# Editing a nanobody against an AraC family regulator

A glutamate projects from a helix of the target, an AraC family transcriptional regulator from *Comamonas kerstersii*, amid nonpolar side chains, amides and arginines. All structures and effects described here are predictions, with no binding measurements behind them.

Target sequence: MEAIACFIQENLEQAEMPLPVPGDRQRLIEARALLEQNYGQEWSLQSLARAVGLNEKRLQQGFQALYGCSVHACLTRIRLNAAVAMLKRGTSVTETAACCGFANLSHFSRMFRGHTGITPKQCALGISPRIVQQDAPPFLL

Starting nanobody: QVQLVESGGALVQPGGSLRLSCAASGFASDAFSSRWYRQAPGKEREWVAGMFVVVPGGSYEDSVKGRFTISRDDARNTVYLQMNSLKPEDTAVYYCNVFGGDDYWGQGTQVTVSS

Folding the sequences together gives this model.
Amino acid sequence: MEAIACFIQENLEQAEMPLPVPGDRQRLIEARALLEQNYGQEWSLQSLARAVGLNEKRLQQGFQALYGCSVHACLTRIRLNAAVAMLKRGTSVTETAACCGFANLSHFSRMFRGHTGITPKQCALGISPRIVQQDAPPFLL
Amino acid sequence: QVQLVESGGALVQPGGSLRLSCAASGFASDAFSSRWYRQAPGKEREWVAGMFVVVPGGSYEDSVKGRFTISRDDARNTVYLQMNSLKPEDTAVYYCNVFGGDDYWGQGTQVTVSS
């Protein structure tokens, strides 16, 4: 019954409607690309939402719906996945933490171990990370 | 208000290059982003590339990354999309968008990549 509220659209759907603007899905794709391509800088929900033309509530709800995690959780995973790749290539633990946007090495180490099951130093020494993942679908969606 | 006019669309062969332009008039200098979208027949309009004030440089959808470059000339109020290594799948109407509180759209320019 309350789906009838969608019929309000009939008063707004005219032949003169402009070309459809991109929906939230395209703006969420933009937001995801921003995080993936700039994970090392500081991000707030507000700054990301403003950049893509969403409010904070729609951005967070959309991330949960489309990607299965909060904006913060998605960014953290992006950063930690990048950290694994950097450590395997021989980047130092300190440089890796900084490049991935972690201001504090102790915090980075705790988050990294929670994500991979090993320390950053162990990963840098060639020990294979064991992904301790029991959570929402990965960003690979 | 802001009016956007795209130009530069053409018919080109695969592997070719094009440069699209989006000239703004009545420009509001407080825009948060400048973007290119494209729409192929029967498909939804999709984001291609953007310049967002919160990051340096351009950001790109995966399928165009490394082939397309977005840039802006503030003196001319013009946004460009340099498209290299064009493929038939790039065939679409390309739309410029500027966002600064409200969305402003151009009417689009056709790019056709066909042998």
């Amino acid at each position: 019954m309350e789906a009838i509220a969608c019929f309000i659209q009939e008063n707004l759907e005219q032949a003169e409607m402009p070309l459809p603007v991109p929906g939230d899905r395209q703006r969420l794709i933009e937001a995801r690309a921003l995080l993936e391509q700039n994970y090392g800088q500081e991000w707030s929900l507000q700054s990301l939402a403003r950049a893509v033309g969403l409010n904070e509530k729609r951005l967070q709800q959309g991330f949960q719906a489309l990607y299965g995690c909060s904006v913060h959780a998605c960014l953290t995973r992006i950063r930690l996945n990048a950290a694994v790749a950097m450590l395997k290539r021989g980047t130092s633990v300190t440089e890796t933490a900084a490049c991935c946007g972690f201001a504090n090495l102790s915090h980075f180490s705790r988050m990294f171990r929670g994500h991979t099951g090993i320390t950053p130093k162990q990963c840098a020494l060639g020990i294979s990370p064991r992904i301790v993942q029991q959570d929402a679908p990965p960003f690979l969606l | 208000q802001v009016q956007l006019v795209e130009s530069g669309g053409a018919l080109v062969q695969p592997g070719g290059s094009l440069r699209l332009s989006c000239a703004a008039s009545g420009f509001a200098s407080d825009a948060f982003s400048s973007r290119w979208y494209r729409q192929a027949p029967g498909k939804e309009r999709e984001w291609v590339a953007g310049m967002f004030v919160v990051v340096p440089g351009g950001s790109y959808e995966d399928s165009v990354k490394g082939r397309f470059t977005i840039s802006r000339d503030d003196a001319r109020n013009t946004v460009y999309l340099q498209m290299n290594s064009l493929k038939p799948e790039d065939t679409a109407v390309y739309y410029c968008n500027v966002f600064g509180g409200d969305d402003y759209w151009g009417q689009g320019t056709q790019v056709t990549v066909s042998s």

Numbering is sequential along each chain, not an antibody scheme, and every edit is to the binder. Initially, that glutamate, target E30, touches binder R35 in CDR1, F52 in CDR2, and framework residues Y37 and W47.

## Variant 1

Binder R35 forms a salt bridge with target E30, while V54 in CDR2 touches target Q41, W43 and A51. What does R35Y+V54L do?

Prediction: It is expected to hurt greatly. No reliable binding arrangement emerges. Losing the charge pair is a plausible cause, though neither edit is isolated.

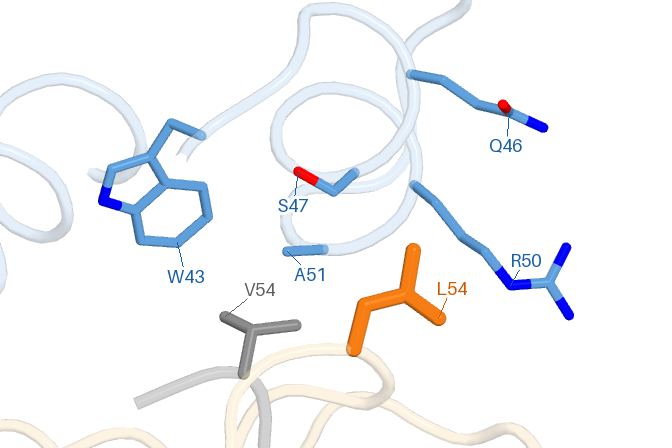
V54L near target W43, S47 and A51, with the old side chain gray, the new one orange and target residues blue. Throughout, dashed lines are the polar contacts of just the one model drawn; the description keeps to bonds found in a majority of the models.

## Variant 2

What if R35T+F99Y replaces the same arginine along with CDR3's F99, which rests against target G53?

Prediction: The calculation strongly disfavors the pair and cannot place the binder with confidence. Threonine is short and neutral, so the missing salt bridge is again a suspect.

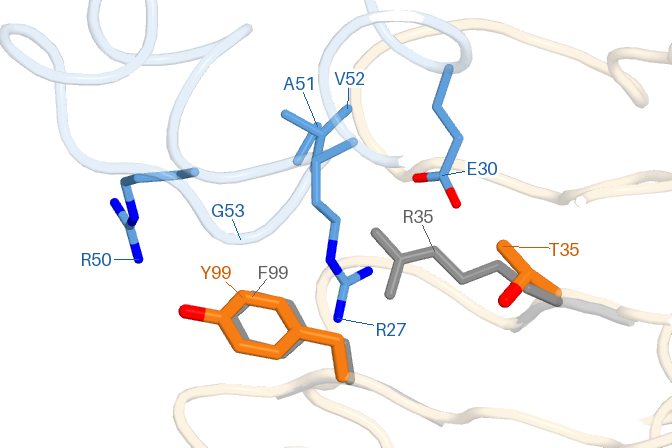
R35T+F99Y near target R27, E30 and G53.

## Variant 3

Binder F52 lies against target E30, L34 and A51. How does adding a hydroxyl through F52Y fare?

Prediction: The effect is positive, making this the current lead. Tyrosine keeps those contacts and adds a hydrogen bond to target E30, which probably outweighs binder V54 losing touch with target A51.

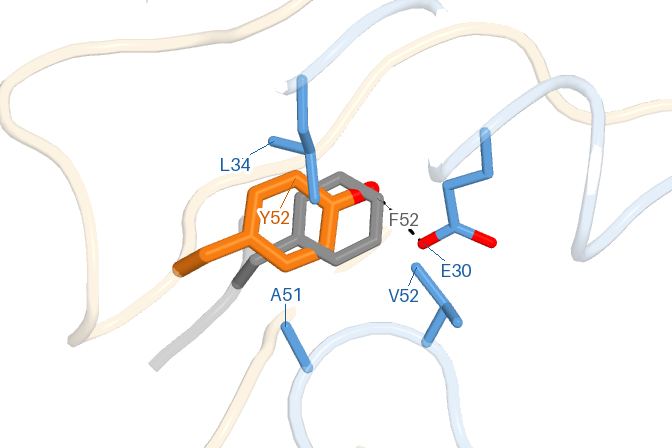
F52Y beside target E30, L34 and A51.

## Variant 4

Binder R35 and Y52 both make polar contacts with target E30. What follows from R35F+Y52F?

Prediction: The effect is strongly negative. The nanobody sits differently, with both phenylalanines against target R27. Neither ring offers a charge or hydroxyl to target E30, which may explain the rearrangement.

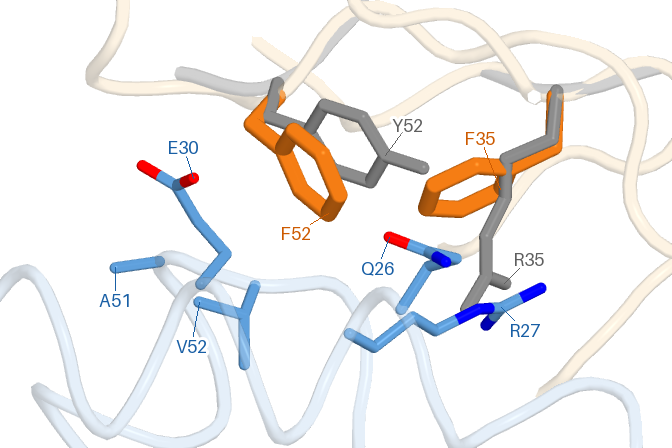
R35F+Y52F near target R27, E30 and V52, with the old binder laid onto the new pose.

## Variant 5

In CDR2, S59 only grazes target L34, Q37 and N38, while binder F99 meets target G53. How does S59R+F99S compare with the current lead?

Prediction: It is heavily disfavored. Binder R59 hydrogen-bonds to target N38, but binder S99 hardly reaches the surface, and the framework loses backbone hydrogen bonds to target Q26 and Q37. One new bond seems too little compensation.

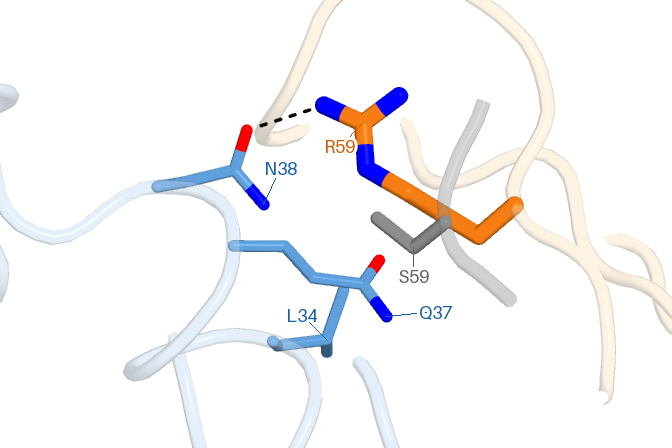
S59R beside target L34, Q37 and N38.

## Variant 6

CDR2's G57 has no lasting contact, and its neighbor G58 just brushes target Q37. What comes of G57A+G58T?

Prediction: The pair is expected to help and joins the current lead. Binder A57 nestles against target N38, and binder T58 makes a backbone hydrogen bond to it. Binder S59 now rests on target L34.

These gains, perhaps with a less flexible loop, appear to outweigh two losses: binder Y37's hydrogen bond to target E30, and binder V54's contacts with target Q41 and W43.

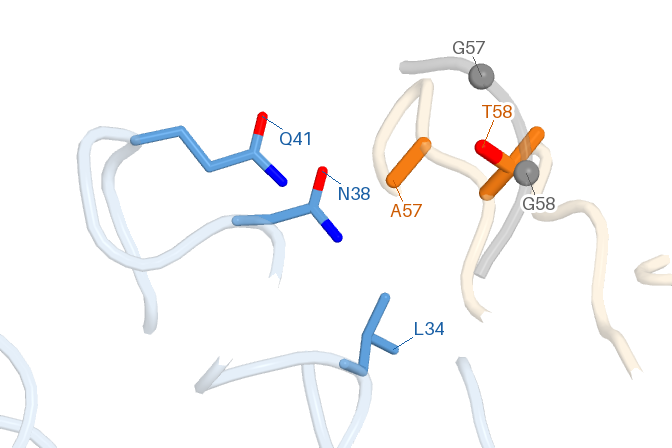
G57A+G58T near target L34, N38 and Q41, with the old binder overlaid on the new pose.

## Variant 7

In CDR2, V54 now touches target R50, and binder V55 touches target W43. What does V54P+V55I bring?

Prediction: The effect is about neutral, and the edits are not kept. Proline makes no steady contact, while isoleucine stays against target W43, suggesting that the contact at binder position 54 is dispensable.

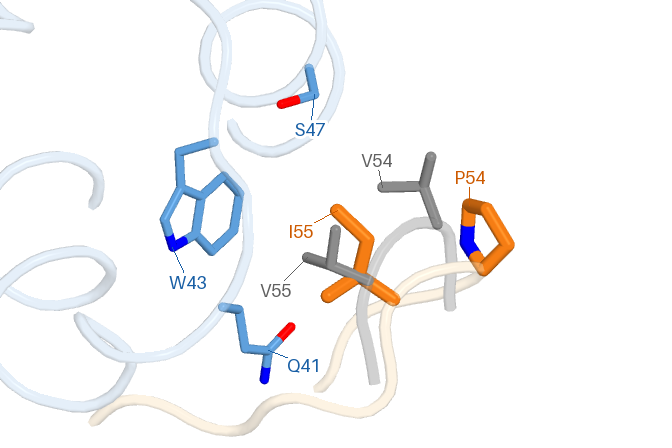
V54P+V55I near target Q41, W43 and S47, with the old binder overlaid on the new pose.

## Variant 8

Binder V55 leans on target W43, and CDR3's D103 forms a salt bridge with target R27. How does V55Y+D103G fare?

Prediction: It is expected to hurt badly. Tyrosine touches target W43 and hydrogen-bonds to target Q41, but the salt bridge disappears and the binder shifts. The lost charge pair, the bulkier ring or both could be responsible.

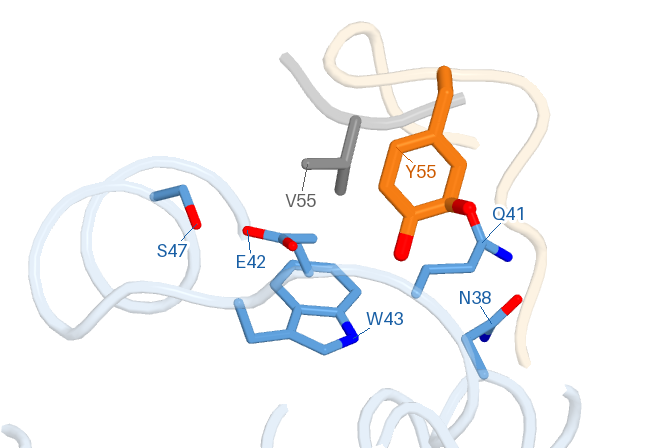
V55Y beside target N38, Q41 and W43.

## Variant 9

Binder R35 bonds to target E30 and the backbone of target A51, while binder A57 touches target N38. What happens with R35M+A57D?

Prediction: A large negative effect results, with no dependable model of the complex. Methionine is long but lacks arginine's charge, and aspartate may be costly to bury where alanine sat.

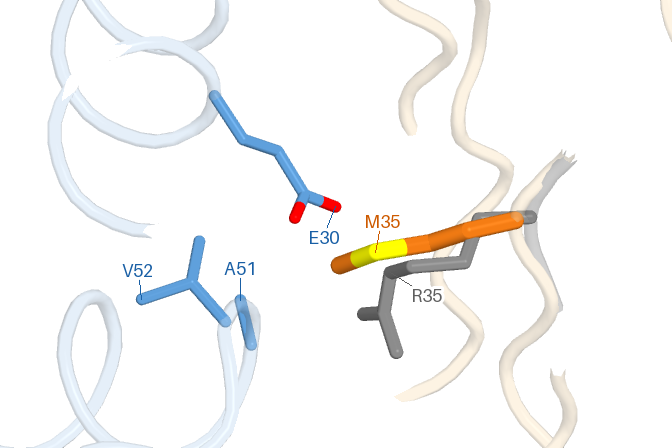
R35M near target E30, A51 and V52, with the variant laid onto the earlier design's pose.

## Variant 10

What does V55I do alone, enlarging the binder side chain that touches target W43?

Prediction: Essentially nothing changes, so the current lead stays. Isoleucine reaches target Q41 and S47 as well as W43, a reminder that extra contacts need not improve predicted binding.

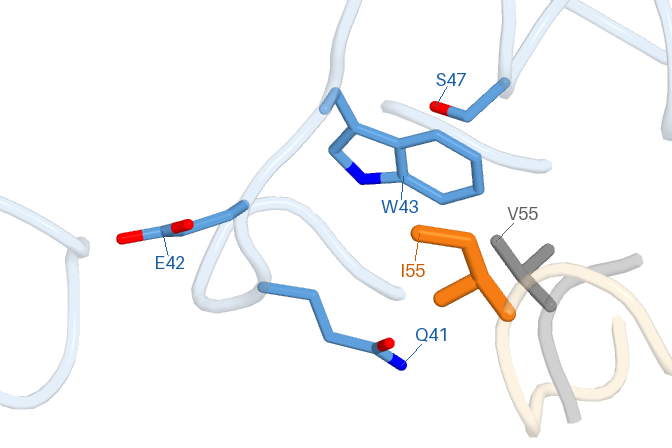
V55I beside target Q41, W43 and S47.

## Variant 11

Binder S59 sits against target L34. What is the effect of S59Y?

Prediction: The calculation strongly disfavors it. Tyrosine touches target L34 and Q37 and hydrogen-bonds to target N38, yet the binder shifts and its R35 no longer lies snugly against target E30. The ring may be too large to fit without disturbing the wider interface.

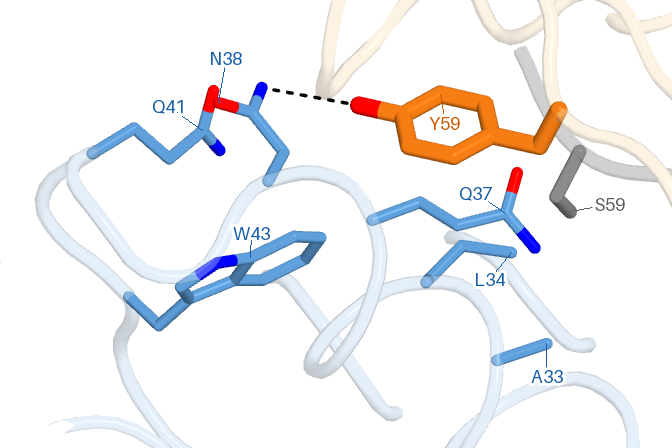
S59Y among target L34, Q37 and N38.

## Variant 12

Binder Y52 hydrogen-bonds to target E30 and, like binder S59, touches target L34. Where does Y52M+S59L take the design?

Prediction: The effect is sharply negative, and no convincing placement emerges. Crowding at binder position 59 would fit the arginine and tyrosine results there, although the methionine may also contribute.

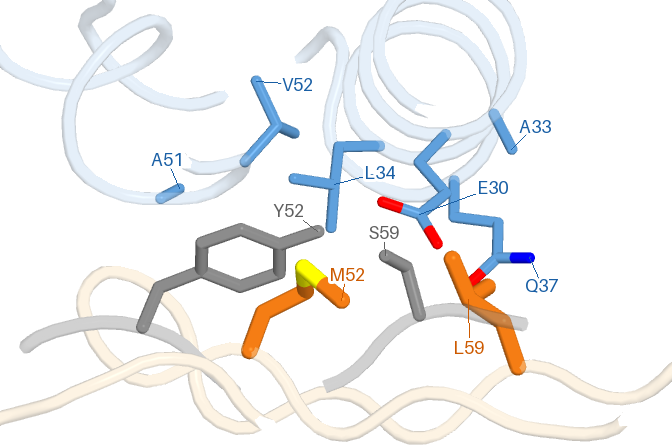
Y52M+S59L near target E30, L34 and Q37.

## Variant 13

Binder Y52 contacts target E30, L34 and A51, and binder V55 contacts target W43. What does Y52V+V55I do?

Prediction: The calculation favors this pair, which enters the current lead. The new valine gives up target E30 but keeps L34 and A51, while isoleucine touches target Q41 and W43. In CDR1, F32 gains contact with target R50 and A51, and binder S33 hydrogen-bonds to the latter's backbone.

Since V55I alone is neutral, the gain probably depends on Y52V. The smaller side chain may let CDR1 approach, more than repaying the lost hydrogen bond.

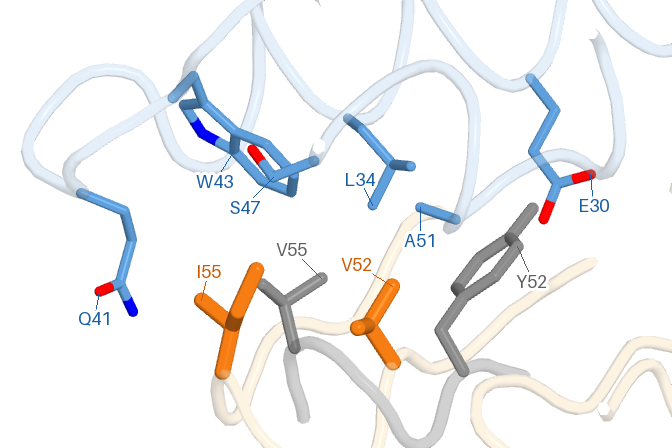
Y52V+V55I near target L34, Q41, W43 and A51.

## Variant 14

Binder V52 touches target L34 and A51, while binder F99 covers target R50 and G53. How does V52L+F99L compare?

Prediction: It is expected to hurt. Binder L52 trades target L34 for W43, binder L99 trades target R50 for V52, and binder F32 loses target A51. Both edits stay nonpolar, so shape is the likelier problem.

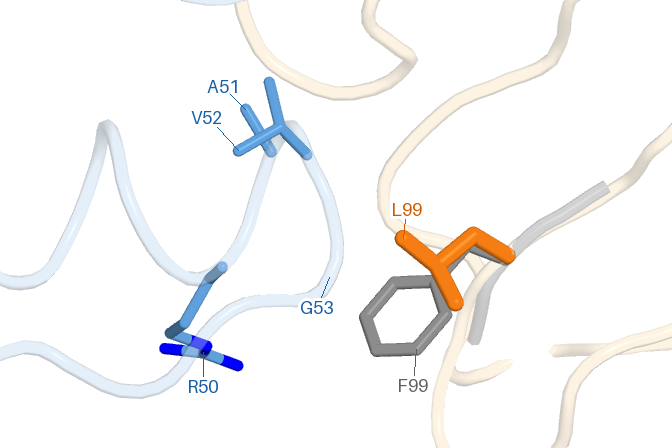
F99L beside target R50, V52 and G53.

## Variant 15

Binder S33 hydrogen-bonds to the backbone of target A51, and CDR2's P56 makes a backbone hydrogen bond with target Q41. What follows from S33V+P56I?

Prediction: It is strongly disfavored. Valine still touches target A51 but has no hydroxyl to bond with it, and the new isoleucine makes no lasting contact. Removing proline may also loosen the loop.

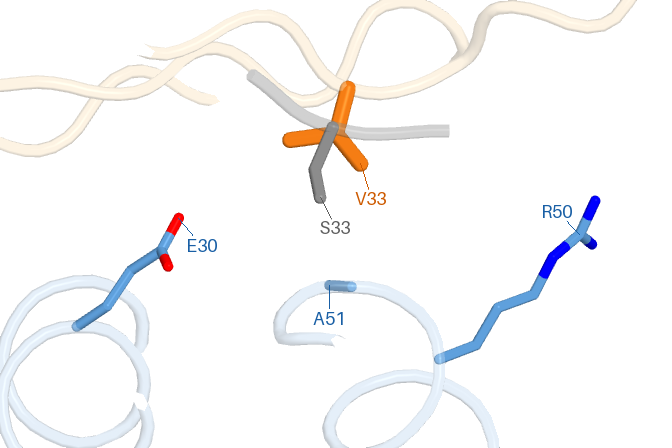
S33V near target E30, R50 and A51.

## Variant 16

In CDR2, G50 scarcely reaches target E30. What happens when G50N gives it a side chain?

Prediction: The effect is negative. Asparagine hydrogen-bonds to target E30 and the backbone of target A51, while binder R35 switches its bond from that backbone to target V52's and nears the like-charged target R27. The amide may be competing for the arginine's partners.

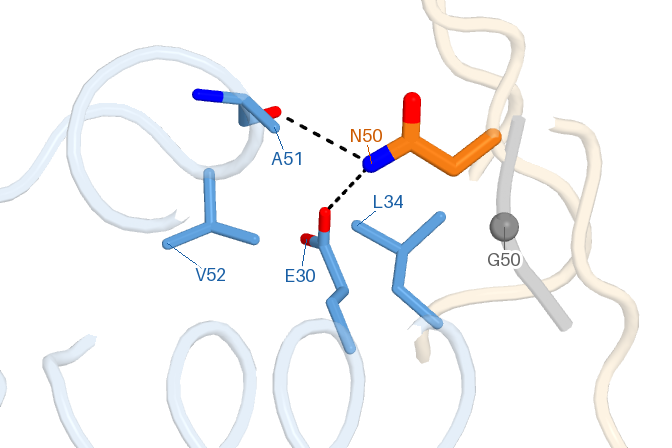
G50N beside target E30, A51 and V52.

## What this target wants

The best design is variant 13, carrying F52V+V55I+G57A+G58T relative to the start. The calculation strongly favors it over the starting nanobody and models its interface with confidence.

Final sequence: QVQLVESGGALVQPGGSLRLSCAASGFASDAFSSRWYRQAPGKEREWVAGMVVVIPATSYEDSVKGRFTISRDDARNTVYLQMNSLKPEDTAVYYCNVFGGDDYWGQGTQVTVSS

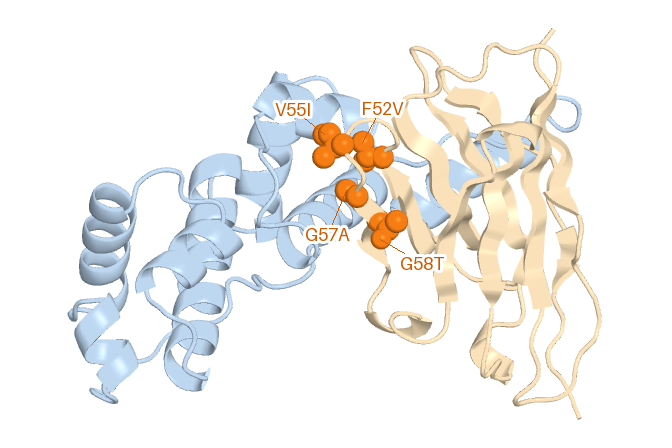
The whole final complex, with the target pale blue, the binder pale orange and side chains that differ from the start as orange spheres.

The predictions favor keeping complementary charges: binder R35 opposite target E30, and binder D103 opposite target R27. Every variant removing either fares far worse, though always with a second edit present. Aromatic binder residues F32, Y37, W47, F99 and W105 supply the surrounding packing, but only F99 is varied here.

Around target L34 and A51, the favored arrangement is a compact nonpolar valine at binder position 52, a hydrogen-bonding serine at 33 and glycine at 50. Along target Q37, N38, Q41 and W43, it is valine or isoleucine at binder position 55, followed by P56, A57, T58, S59 and Y60, which combine close packing with backbone hydrogen bonds.

The predictions argue against removing the salt bridges, adding bulk at binder position 59, or gaining a hydrogen bond at the expense of neighboring contacts.